# Reading a minibinder's interface with superoxide reductase

Our target is a superoxide reductase from Eubacteriales, an iron enzyme that reduces superoxide to hydrogen peroxide.

Here is its sequence, which may be a single domain of the protein: MSKHEPIFYACDNCHIIIEEINGTKEGFSCCGIQMEKLTPNTSEGAHEKHMPVVEQNGNTITVKVGSIFHPMSEEHSIEWIYLQTEKGGQRIHLDPDEEPVATFVVCDGDRALAAYAYCNLHGFWKVDI

And here is our starting design, a minibinder of 63 residues: QRMSLAEFRRMARRILPALTPQDNDPEIHDIIRRGIEDPGSISPREDRMLRLADRRLQREAAQ

Predicted starting complex, target first:
Amino acid sequence: MSKHEPIFYACDNCHIIIEEINGTKEGFSCCGIQMEKLTPNTSEGAHEKHMPVVEQNGNTITVKVGSIFHPMSEEHSIEWIYLQTEKGGQRIHLDPDEEPVATFVVCDGDRALAAYAYCNLHGFWKVDI
Amino acid sequence: QRMSLAEFRRMARRILPALTPQDNDPEIHDIIRRGIEDPGSISPREDRMLRLADRRLQREAAQ
């Protein structure tokens, strides 16, 4: 049936990010400009530092970014990790002093489908689970 | 807005001494090199990254 694939937009001026839920709108504006839809896996950044790596143990999903850890500084970091499940999604924000790792718990009757990571320099990245 | 070449060079002179070959994030170095040769090659996100790095380094130097 239908997936709950997340839809995000970002403003290139103020850097706000919004999620569109249940929408069919063709776009959004912020700061007088059209927001950019975040399309995963389209940036020139290094794949080994950006592609999420997923480890599943029972109901626990650990997402690491990437197979080589991404830098984590105020100016260059993985800002958040998102887990798409059959029933919805979860987002964990990261601070510059943390490793680019997030741990999720998926309830019985739900299932992880994809993991996403957002880099403030190289954009949006996705792996299917 | 993108920086002029002169503005870029002034910022680069502030950042570059704090960056070494052992810097944990060599992408700042690469972006500076590209910007000196062609400021138009610097994307809005790369420009933001450099400005944030510059502000951080200035804060640290004032302590």

The site is made largely of target loops, which carry the acidic E36, E74 and E75, the ring of H76 and the hydrophobic L121. Nearby strands add H15 and H122. The binder faces this surface mainly with helix 3, helped by helix 2 and the loop before it.

Every structure and outcome we discuss is computed, and none has been measured. At each step we make one mutation in the parent sequence, meaning the best design so far, and compare the two.

## Helix 3, from the middle outward

We begin with E46N, and the predicted effect is negative. In the parent sequence, E46 on helix 3 rests against the target's L121. Asparagine is shorter and uncharged, and with it the binder cannot be placed reliably on the target. Either length or charge could be responsible.

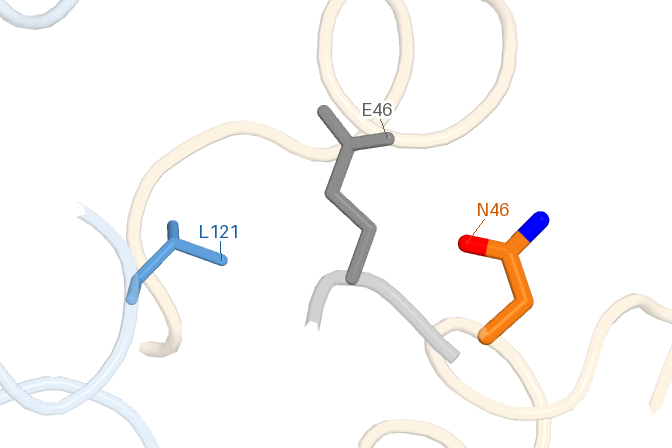
E46N beside target L121, with the variant laid onto the parent's pose, the old side chain in gray, the new one in orange and the target in blue. Here and below, any dashes link polar atoms that lie close in one sampled model; the text follows the consensus of the predictions, so the two can differ.

Two residues along, R48S comes out behind in the prediction. The binder's R48 lies against the target's H15 and hydrogen bonds to it. Serine probably cannot span that distance, and the variant has no dependable binding position.

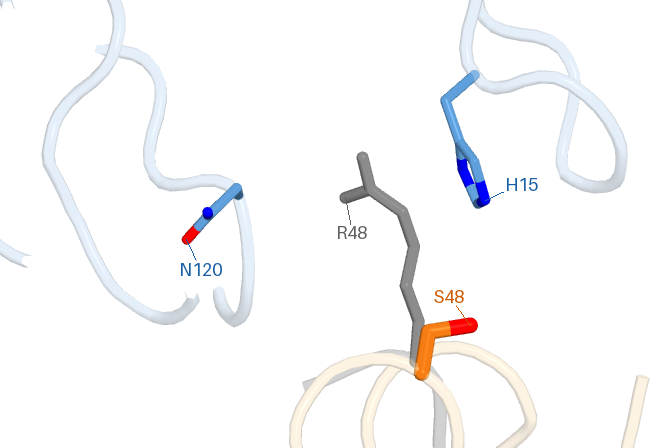
R48S laid onto the parent's pose, with target H15 and N120.

Now take R45E, which is predicted to be deleterious. R45, near the start of helix 3, forms a salt bridge with the target's E36 and leans on its L121. Glutamate would set one negative charge against another, which may be why the binder's placement becomes uncertain.

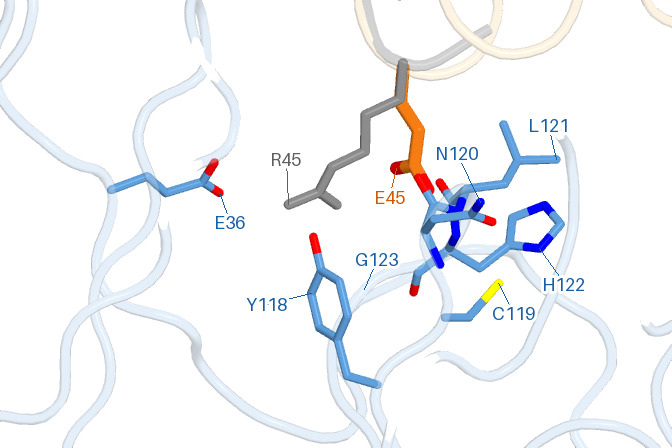
R45E laid onto the parent's pose, among target residues including E36, Y118 and L121.

For L52F, the predicted effect is negative. The binder's L52 sits against the target's E75, a reminder that glutamate has carbons to pack against as well as a charge. With phenylalanine the complex is poorly defined, perhaps because the rigid ring needs more room.

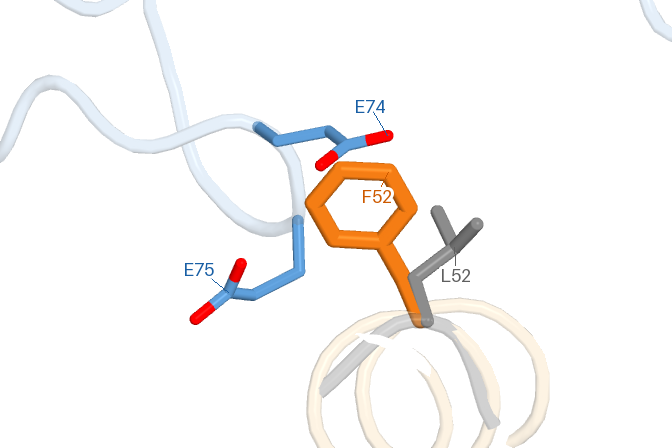
L52F laid onto the parent's pose, with target E74 and E75.

Toward the end of helix 3, Q58A is predicted to be neutral. Neither glutamine nor alanine keeps a lasting contact with the target, so there seems to be little at stake here. We keep Q58.

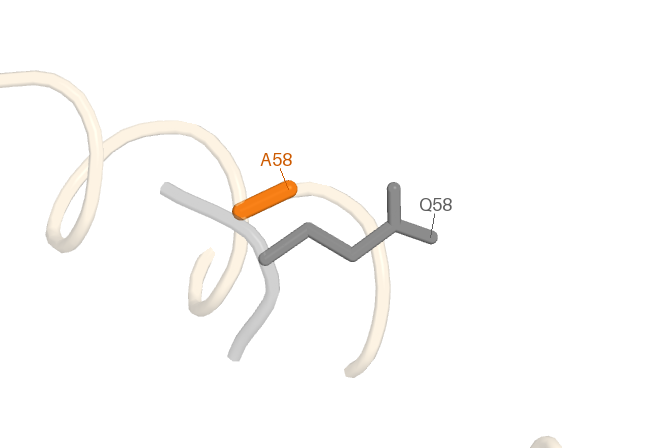
Q58A, with no target residue close enough to be drawn.

Back at position 48, R48M comes out behind in the prediction. Methionine has much of arginine's length but lacks its charge and its hydrogen bond donors, and no trustworthy arrangement replaces the one against the target's H15. Taken with serine, this suggests that arginine's polar tip matters.

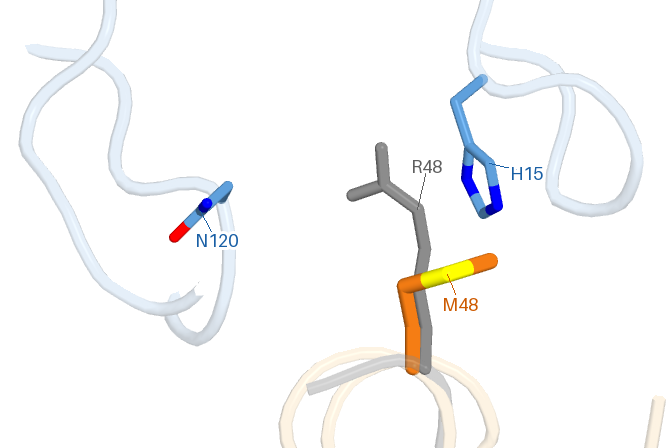
R48M laid onto the parent's pose, with target H15 and N120.

What about R45F? Its predicted effect is negative. A ring could in principle cover the target's L121, but it cannot replace the salt bridge to E36, and the binder's position is again unresolved. Both replacements at 45 remove a positive charge, a plausible common cause. Our parent sequence is still the starting design.

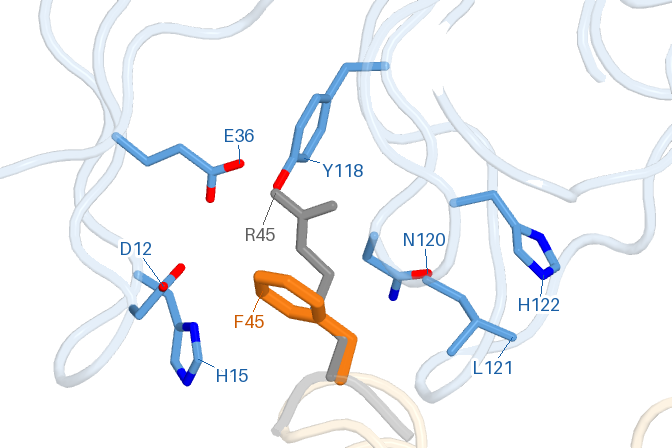
R45F laid onto the parent's pose, among target residues including D12, H15, E36 and L121.

## Helices 2 and 3 around the target's H76 and L121

We move to helix 2 for E27D, which comes out far ahead in the prediction. The binder's E27 touches the target's H76 and hydrogen bonds to H122. Aspartate keeps the charge and the H76 contact, gives up that hydrogen bond, and meets L121.

The changes spread. The binder's I31 now reaches the target's L121, and its P44 reaches the target's D12. Its R48 trades the hydrogen bond to H15 for a salt bridge with the target's E79. One reading is that a side chain shorter by a single carbon lets both helices settle differently. We carry E27D forward.

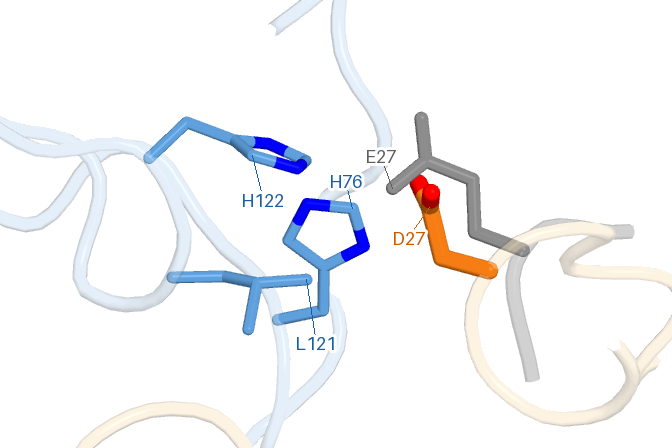
E27D, with target H76, L121 and H122.

On that background, M49A is predicted to be strongly beneficial. M49 on helix 3 touches the target's E75, H76 and L121, while alanine touches only L121. But the binder's I28 now meets E75 and H76, and its D27 shifts from L121 to H122. Methionine may have been occupying space that helix 2 can use, so even a well-connected side chain can be in the way. M49A joins E27D in the parent sequence.

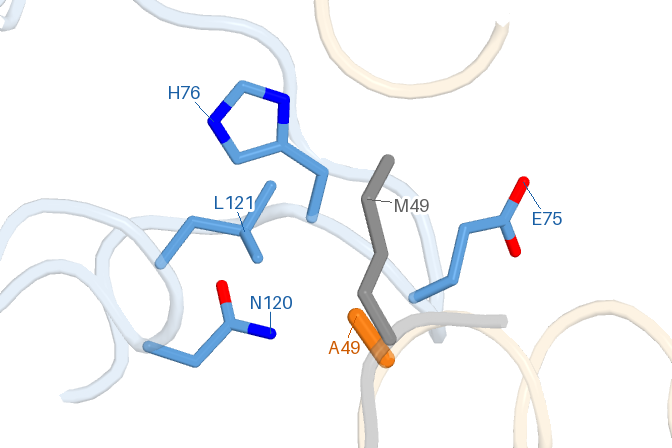
M49A, with target E75, H76, N120 and L121.

## The acidic loop and its neighboring surface

With A53L, the prediction is essentially unchanged. Both side chains at this helix 3 position lie against the target's E75. Around the leucine, the binder's A49 switches from L121 to E75, and its I28 loses touch with H76. The extra bulk seems tolerated without adding anything, so A53 stays.

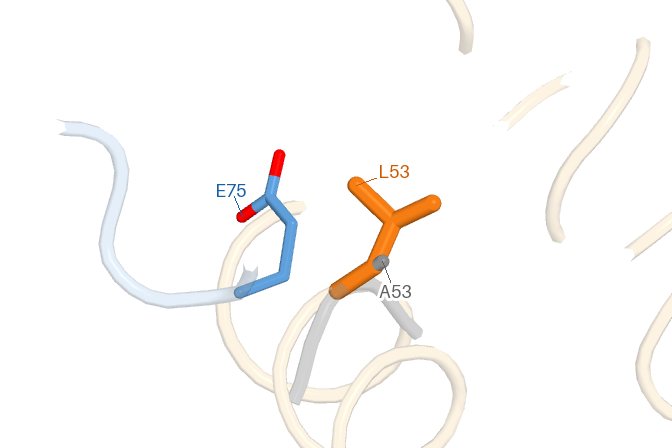
A53L, with target E75.

The next step, R59A, has a negative predicted effect. R59, near the end of helix 3, forms a salt bridge with the target's E74. Alanine makes no persistent contact, and the missing charge pair is the likely cost.

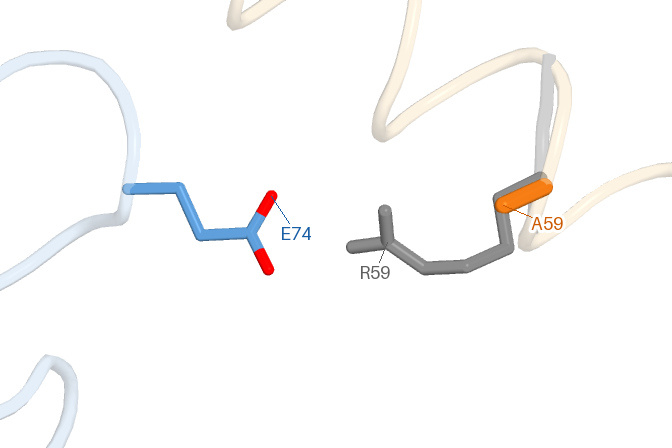
R59A, with target E74.

Over on helix 2, I31R comes out far behind in the prediction. I31 provides a compact hydrophobic surface for the target's L121. Arginine brings a long, charged side chain that is costly to shield from water, which may explain why the binder no longer docks convincingly.

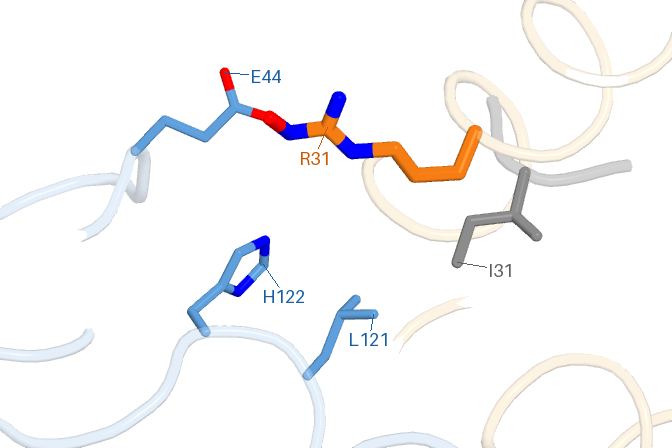
I31R, with target E44, L121 and H122.

Then comes R56P, predicted to be strongly deleterious. In the parent sequence, R56 runs along the target's E74 and forms a salt bridge with E75. Proline holds neither contact, and the bridge from the binder's R59 to E74 disappears too. Proline lacks the backbone hydrogen that a helix needs, so it may also distort the end of helix 3.

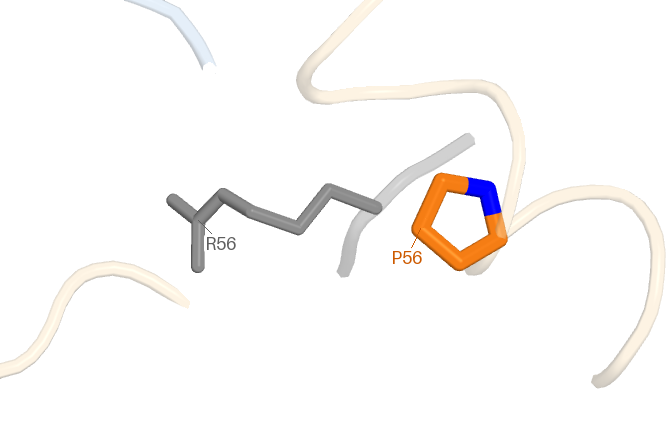
R56P, with the parent binder laid onto the new pose and no target residue close enough to be drawn.

We return to position 59 with R59Q, and it falls behind in the prediction. Glutamine is polar and fairly long, yet it does not stay in touch with the target's E74. The binder's R56 also loses its E74 contact, and its A49 moves from L121 to E75. Since alanine falls short here too, arginine's charge and reach appear to be what counts.

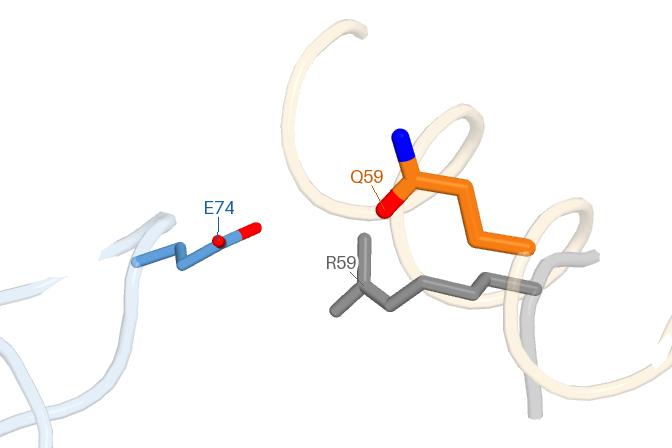
R59Q, with target E74.

## The edge of the interface and the scaffold behind it

At the start of helix 3, P44Y has a large negative predicted effect. Both proline and tyrosine touch the target's D12, so the contacts do not explain the result. Proline often suits the first turn of a helix and tyrosine is much bulkier, but either explanation is a conjecture.

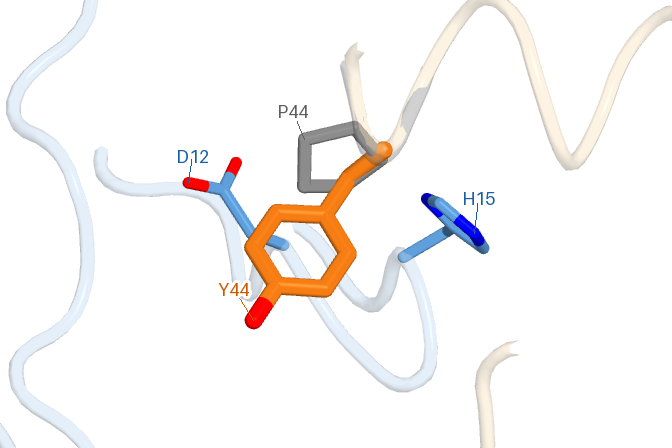
P44Y, with target D12 and H15.

In helix 1, F8V comes out ahead in the prediction. Neither residue has a sustained contact with the target. Elsewhere, the binder's D25 recovers a contact with the target's P71 that it has in the starting design, and its A49 adds one with E75. The effect is presumably indirect, perhaps through the way the helices fit together. We carry F8V forward.

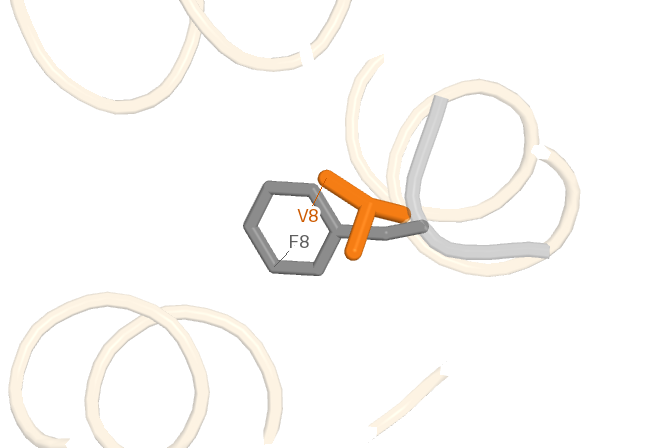
F8V, with no target residue close enough to be drawn.

## The interface as a whole

The best design of this series combines F8V, E27D and M49A. It comes out far ahead of the start in the prediction, and its interface is modelled with confidence.

Here is its sequence: QRMSLAEVRRMARRILPALTPQDNDPDIHDIIRRGIEDPGSISPREDRALRLADRRLQREAAQ

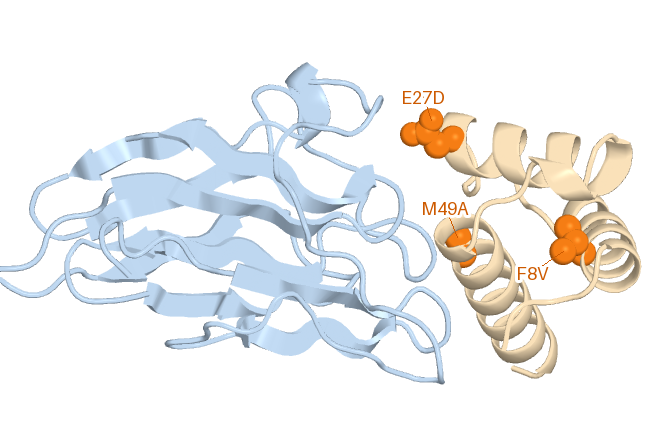
The whole final complex, with the target in pale blue, the binder in pale orange and the side chains of F8V, E27D and M49A as orange spheres.

So what does this target want from a binder? The predictions favor arginines along helix 3: R48 against the target's H15 and E79, R56 at its E75, and R59 at its E74. On the starting background they also prefer the binder's R45 and E46 to the replacements tried, although in the final complex R45 keeps only its L121 contact and E46 has no steady partner.

In the center, they favor compact side chains on the binder. That means aspartate at 27 against the target's H76 and H122, and alanine at 49 beside its E75 and L121. Around these sit the binder's aliphatic residues, with I28 on the target's E75 and H76, I31 on L121, and L52 on E74 and E75. Proline is preferred at binder position 44 and valine at 8, while 53 and 58 are indifferent to the mutations tried.

The predictions advise against removing those arginines, putting a charge at 31, placing large rings at 44 or 52, or interrupting helix 3 with proline at 56. They favor long, positive side chains reaching for the acidic rim of the site, and short ones in the middle, where the binder appears to need room.